The target is a TonB C-terminal domain-containing protein from Hymenobacter.

Target sequence: MKYFSLLLLLLPGLPARAQRLVLPSGEYMDTTSARQPPCPTYGVRYYSVQGKYPRSSSTLATEAQAFLRQQKQAYAGSGYVTFRFVIDCAGHRQPRVQVLQTDAQYHDYHFNSALVEALYAYFQTLTEWRVGRLQDKAVNYIAYLTFKIKDGNVVAVVP

Starting minibinder: MKLYRAYVYITLSNGEKISFEPDEKIAEEELDVVKKMYKRLFALDSIDLYGLKSTVKIKLEEIKQ

Computed backbone of the complex, before any changes:
Amino acid sequence: MKYFSLLLLLLPGLPARAQRLVLPSGEYMDTTSARQPPCPTYGVRYYSVQGKYPRSSSTLATEAQAFLRQQKQAYAGSGYVTFRFVIDCAGHRQPRVQVLQTDAQYHDYHFNSALVEALYAYFQTLTEWRVGRLQDKAVNYIAYLTFKIKDGNVVAVVP
Amino acid sequence: MKLYRAYVYITLSNGEKISFEPDEKIAEEELDVVKKMYKRLFALDSIDLYGLKSTVKIKLEEIKQ
Repeated sequence: MKYFSLLLLLLPGLPARAQRLVLPSGEYMDTTSARQPPCPTYGVRYYSVQGKYPRSSSTLATEAQAFLRQQKQAYAGSGYVTFRFVIDCAGHRQPRVQVLQTDAQYHDYHFNSALVEALYAYFQTLTEWRVGRLQDKAVNYIAYLTFKIKDGNVVAVVP
Repeated sequence: MKLYRAYVYITLSNGEKISFEPDEKIAEEELDVVKKMYKRLFALDSIDLYGLKSTVKIKLEEIKQ
């Protein structure tokens, strides 16, 4: 910890001597402040630590669509819903979750809130996030899940 | 069906440069959307990780069989 934190304090542009994960302004499903992780709060992107959720993209798509069917509602619209969040160095998802919504051409768009809330409820069932490791040290990472929606149905998940 | 890989080039507002290759392979019909998606997501990550705005450039390369 001590030597690792010292190296991080050498990063340019950090006047407070520590780099913090700060989600940008925007639309959020949950704005609850981050819990203190058992490690320094800096982080990386999920692909730097192979932080993809351990279920396949097709499994997630099938599960998400099944979850939507259980809501007994007809949904509409086509495009993309992305949740952005932090997985801490203990493998726990931080509560703050940003949402980005776009149409099929990836321009800003808003789905009916019932669809987005249903996707979020499915997303909250995912608890198998990996611990991200960089050079054998556990780190925090930014992860995403993007749901591709066609006519109100989940047809794919990325990653 | 043709698949593509992406190379990502980020220039931070302080002049620093970062590059990487995401692991995900991209189907031809998804190229335009994934390029837009990566540009938006990775610019947000630059703010979250470094506190800096950025310019994100994506190069796409067909994966030959």

All structures and binding outcomes described here come from computation, and none has been measured.

The first candidate makes three mutations in the helix of the starting binder, the initial reference: F to L at position 42, D to S at position 45 and S to N at position 46. Predicted affinity falls sharply, and no reliable pose emerges. In the reference, binder F42 rests on target Y47, and binder S46 only grazes target R45. Binder D45 forms salt bridges with target R45 and R84, hydrogen-bonds to Y144 and lies against I142. Serine cannot supply that charge, although the mutations cannot be judged separately.

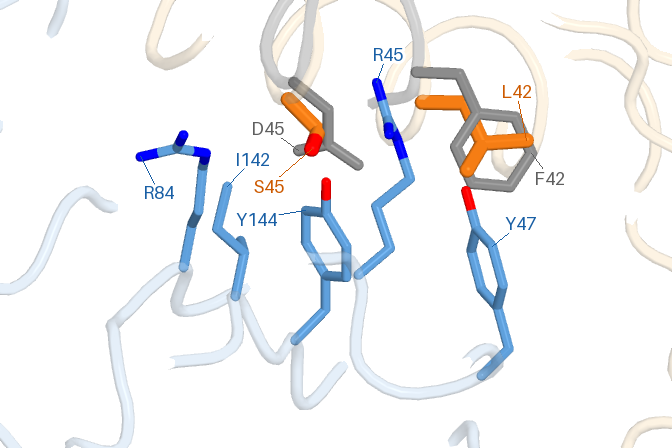
D to S at position 45 and F to L at position 42 near target R45, Y47, R84 and Y144, with old side chains gray, new ones orange and target residues blue. Here and below, any dashes link polar atoms that lie close in one sampled model; the text counts only contacts that most of the models share.

The next candidate changes E to D at position 24, L to A at position 41 and F to E at position 42. It underperforms badly in silico, with no dependable placement. Binder E24, on a strand, had hydrogen-bonded to target Y46, and binder L41 had packed against target R84 and Y144. Shortening both while putting a charge beside target Y47 plausibly weakens several contacts together.

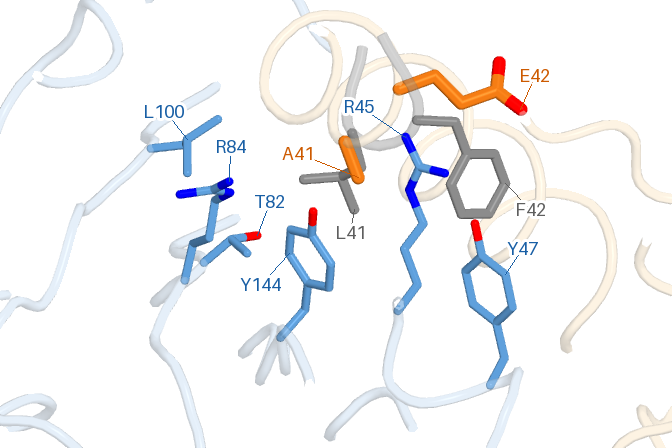
L to A at position 41 and F to E at position 42, with target Y47, R84 and Y144.

Candidate 3 changes only F to H at position 42. The predicted effect is strongly negative, and the pose becomes uncertain. Histidine keeps a ring but is smaller and more polar, which suggests that the contact with target Y47 depends on a nonpolar surface.

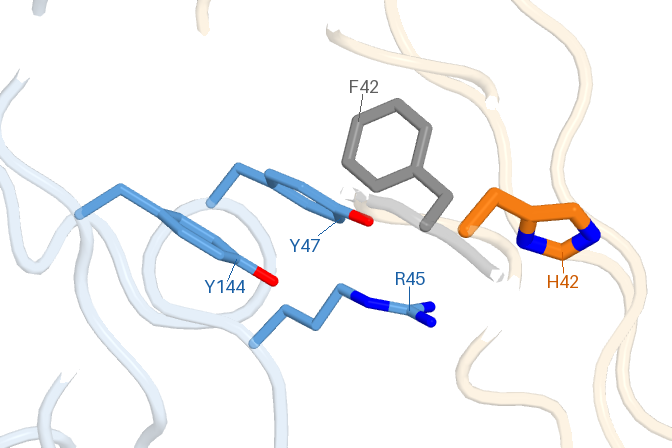
F to H at position 42, with target R45, Y47 and Y144.

Candidate 4 combines F to L at position 42, D to N at position 45 and D to S at position 48. It comes out far behind in the prediction, without a trustworthy pose. Both binder aspartates had paired with target R84. Neutralizing them removes those salt bridges, though the leucine may share responsibility.

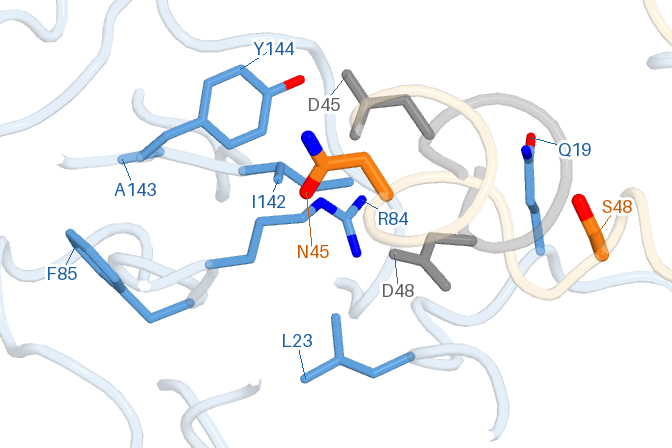
D to N at position 45 and D to S at position 48, laid onto the reference pose beside target R84, I142 and Y144.

With L to F at position 49, predicted affinity drops steeply. Binder L49, late in the helix, had packed on target G43, V44, R45 and I142, with a backbone hydrogen bond to Q19. Phenylalanine keeps G43 and I142 and reaches V86, but loses the rest. Binder D45 also stops packing on target I142 and Y144, so the ring may unsettle its neighbors in this design.

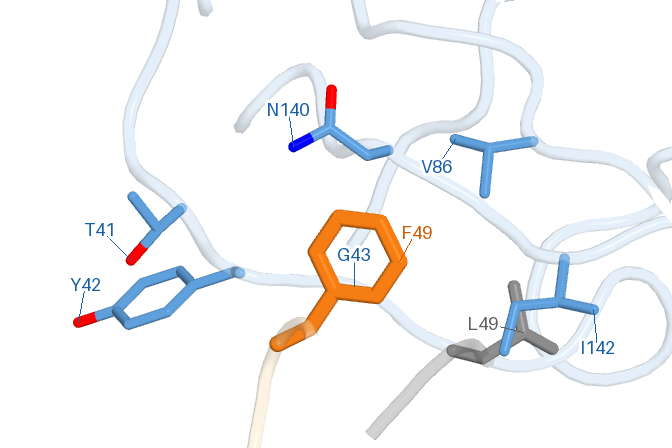
L to F at position 49, with the old binder laid onto the new pose near target G43, V86 and I142.

Changing D to P at position 48 has a large negative predicted effect. The salt bridge to target R84 disappears and the binder shifts. Binder I10 and I18 now meet target Y47, but binder E24 loses its hydrogen bond and D45 some of its packing. Proline lacks both the charge and a backbone amide hydrogen, so it may also distort the helix.

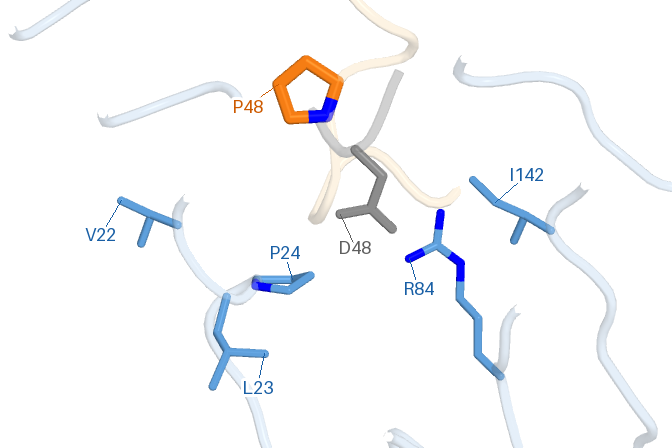
D to P at position 48, with target P24, R84 and I142.

Candidate 7, L to H at position 49, underperforms by a wide margin in silico. The histidine holds none of leucine's contacts steadily, the pose moves, and binder D45 loses its hydrogen bond to target Y144. A polar ring seems poorly suited to the patch around target G43 and I142.

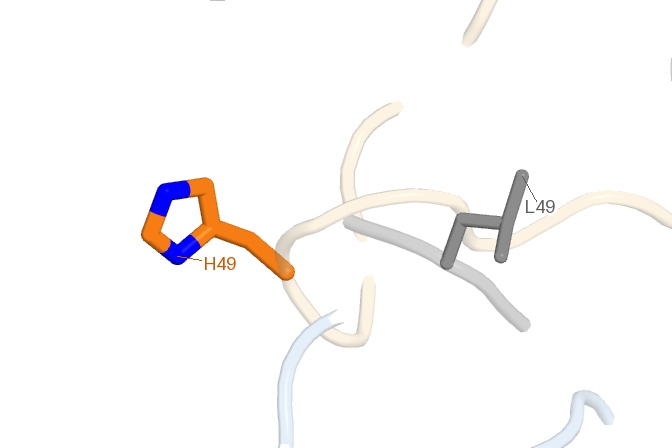
L to H at position 49, with the old binder laid onto the new pose and no target residue near enough to draw.

Candidate 8 changes F to H at position 20, L to M at position 41 and F to R at position 42. Predicted affinity falls heavily, and the model settles on no convincing pose. Binder F20, on a strand, and F42 had both covered target Y47. Making both polar may strip that cover, and the new arginine could be repelled by target R45. The methionine's contribution is unknown.

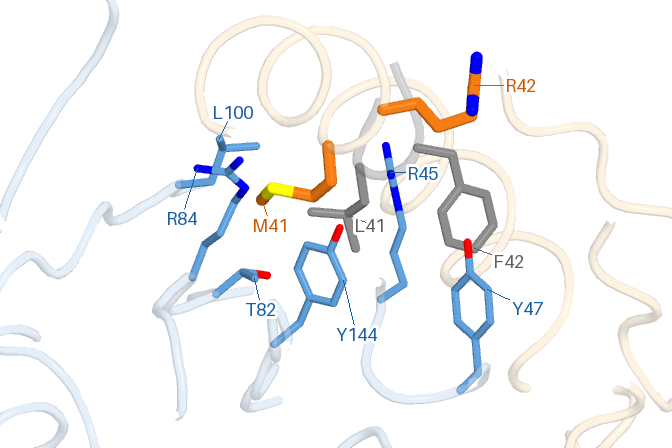
L to M at position 41 and F to R at position 42, with target R45, Y47, R84 and Y144.

A change of R to K at position 40, midway along the helix, leaves the binder far behind in the prediction. Like arginine, lysine packs on target L100 and Y106 and forms a salt bridge with D108, yet the pose shifts. These contacts do not explain the loss.

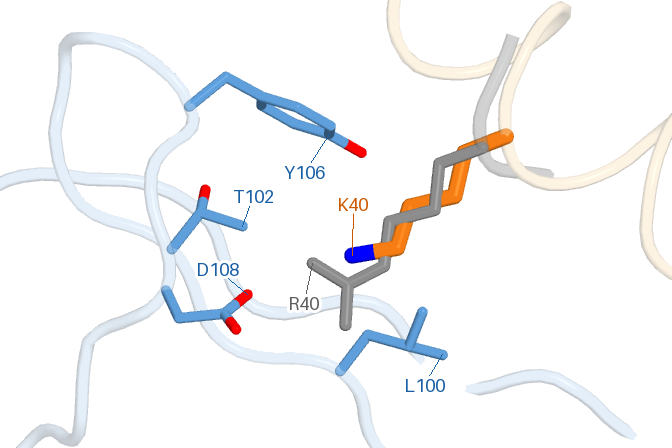
R to K at position 40, with target L100, Y106 and D108.

Candidate 10 changes E to Y at position 21, in a binder loop. The predicted effect is positive, and this design becomes the reference. Neither residue touches the target consistently, so the contacts offer no reason for the gain.

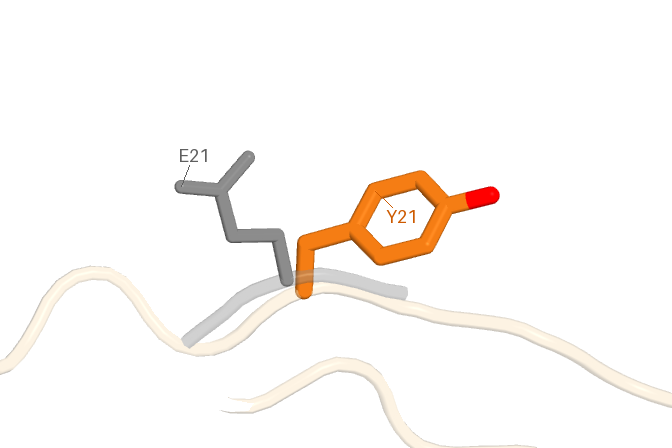
E to Y at position 21, with no target residue near enough to draw.

Candidate 11 adds R to Y at position 40, L to E at position 44 and D to Q at position 45. It underperforms severely in silico and has no reliable pose. The mutations remove the charges that paired with target D108, R45 and R84, and replace a leucine packed on target R84 and L100. The lost salt bridges are a likely cause, though no mutation is isolated.

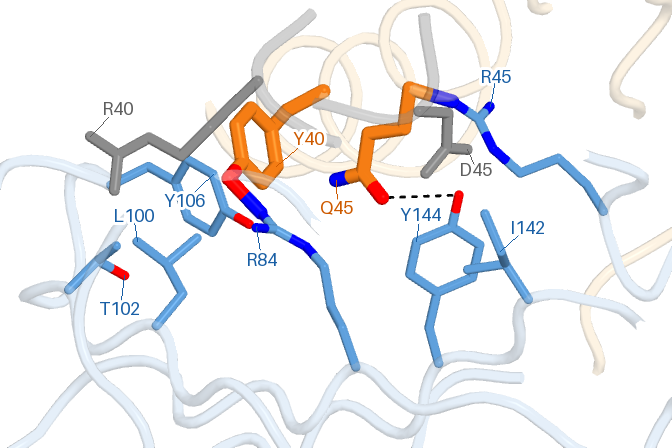
D to Q at position 45 and R to Y at position 40, with target R45, R84, Y106 and Y144.

Candidate 12 changes F to M at position 20, E to L at position 24 and F to I at position 42. Predicted affinity rises, and all three are carried into the new reference. Binder M20 preserves the packing on target R45 and Y47. Binder L24 gives up the hydrogen bond to target Y46, and I42 only brushes Y47 and its neighbors. Meanwhile, binder P22 gains contact with target Y47, and binder E30 hydrogen-bonds to target Y80. Credit cannot be divided, but position 42 evidently need not be aromatic in this setting.

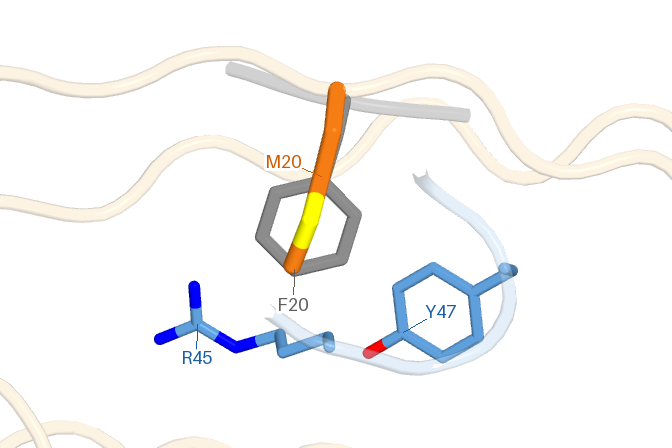
F to M at position 20, with target R45 and Y47.

Candidate 13 makes three helix mutations: V to A at position 34, L to I at position 49 and Y to F at position 50. The predicted effect is strongly negative. Binder A34 loses a faint contact with target V158, I49 retains leucine's partners, and F50 grazes target R45 as tyrosine did. These small changes explain little, although more distant contacts also go, including binder P22 with target Y47 and binder Y38 with target P159.

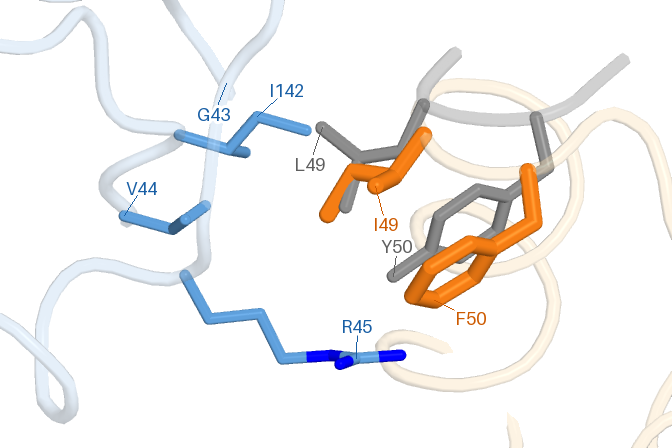
L to I at position 49 and Y to F at position 50, with target G43, V44, R45 and I142.

With P to Y at position 22, predicted affinity is essentially unchanged, and the reference stays. Either loop residue packs on target Y47, while binder Y38 trades target P159 for Y144. The larger ring appears to add little.

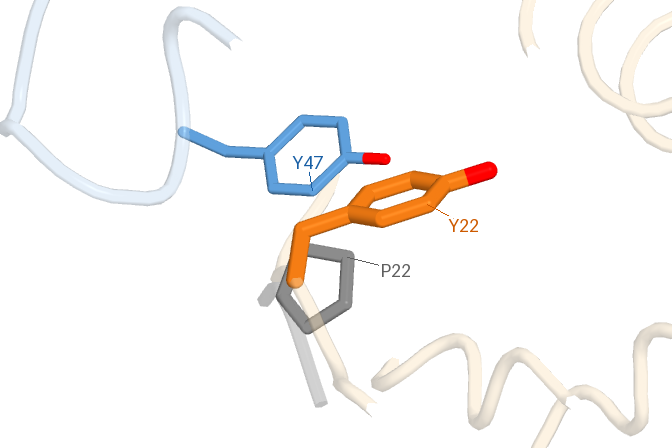
P to Y at position 22, with target Y47.

Candidate 15 makes the mutation L to F at position 49, now in the current reference. It comes out about level in the prediction and is not retained. Phenylalanine keeps leucine's contacts with target G43, R45 and I142, and binder D45 loses none of its own. Since the same mutation was costly in the starting design, tolerance for this ring seems to depend on the rest of the binder.

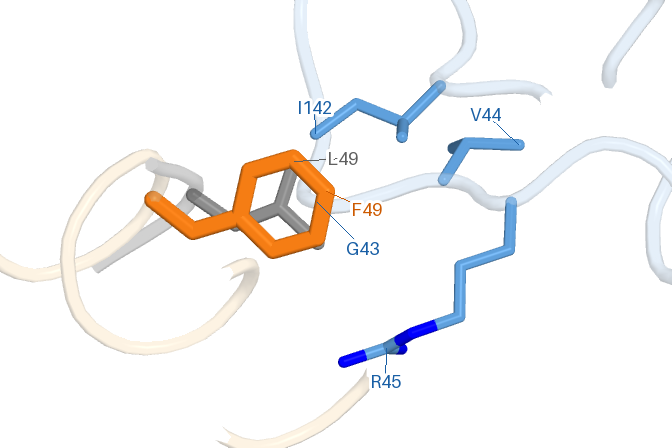
L to F at position 49, with target G43, V44, R45 and I142.

Candidate 16 changes L to F at position 24, K to R at position 25 and E to K at position 30. Predicted affinity falls sharply, leaving no credible pose. The two strand residues had only skimmed target P159, whereas binder E30, early in the helix, had bonded to target Y80 and K148. Placing lysine opposite K148 turns attraction into repulsion, the likeliest cause among the three.

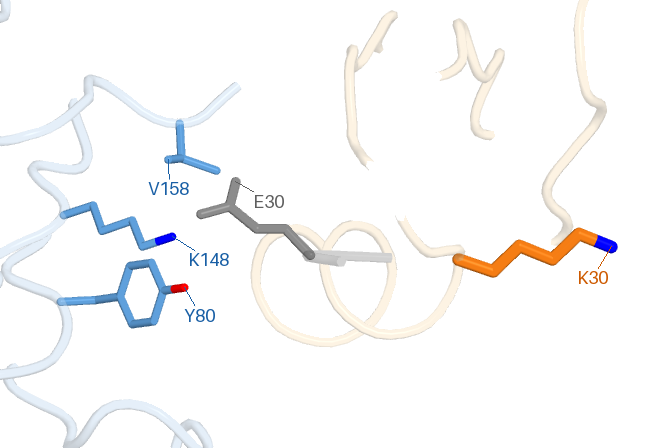
E to K at position 30, laid onto the reference pose beside target Y80, K148 and V158.

Candidate 17 changes M to E at position 20, K to R at position 25 and L to R at position 44. It outperforms the reference in silico and replaces it. Binder E20 exchanges packing for a salt bridge with target R45 and a hydrogen bond to Y47. Binder R44 leaves target L100, lies along R84 and Q98, and hydrogen-bonds to the backbone of S25. Binder R25 still only skims target P159, while L24 now packs on target Y47. The new polar bonds plausibly account for the gain, though neither is tested alone.

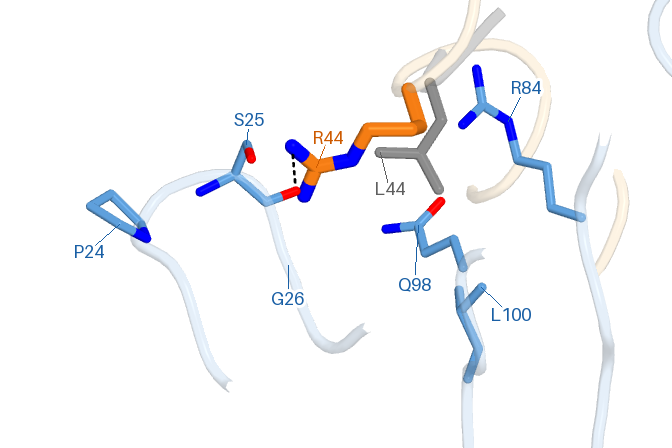
L to R at position 44, with target S25, R84, Q98 and L100.

Candidate 17 is the best design overall, far ahead of the start in the prediction and with a confidently modelled interface. It differs from the start at E20, Y21, L24, R25, I42 and R44.

Final sequence: MKLYRAYVYITLSNGEKISEYPDLRIAEEELDVVKKMYKRLIARDSIDLYGLKSTVKIKLEEIKQ

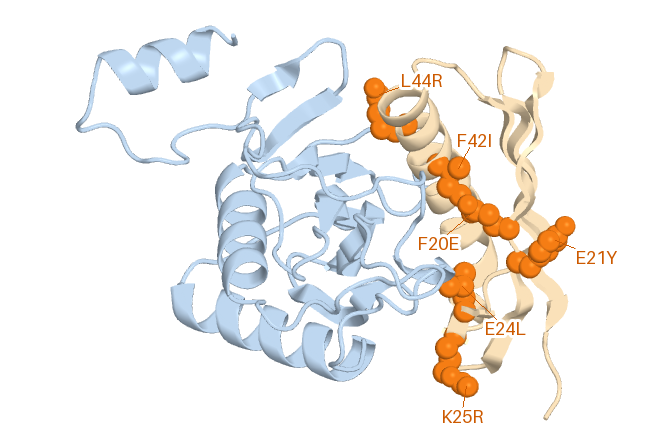
The final complex, with the target pale blue, the binder pale orange and side chains that differ from the start as orange spheres.

The predictions favor a binder helix that matches this target's charges: aspartates at positions 45 and 48 facing target R84, with 45 also reaching R45 and Y144; glutamate at 30 facing K148; and arginine at 40 facing D108. Between them, binder V33, M37, Y38 and L41 pack across target Y80, Y106, L100 and Y144, while L49 covers G43 and I142. Position 42 appears to suit a nonpolar side chain, and binder P22 and L24 cover target Y47. Glutamate at 20 and arginine at 44 are favored as part of a combination, and tyrosine at 21 helps without an evident contact.

The predictions disfavor histidine at 42 or 49, proline at 48, lysine at 40, and combinations that neutralize or reverse the helix's interface acids. Larger rings at 22 and 49 bring no predicted gain, and even mutations that preserve local contacts can carry a large predicted cost.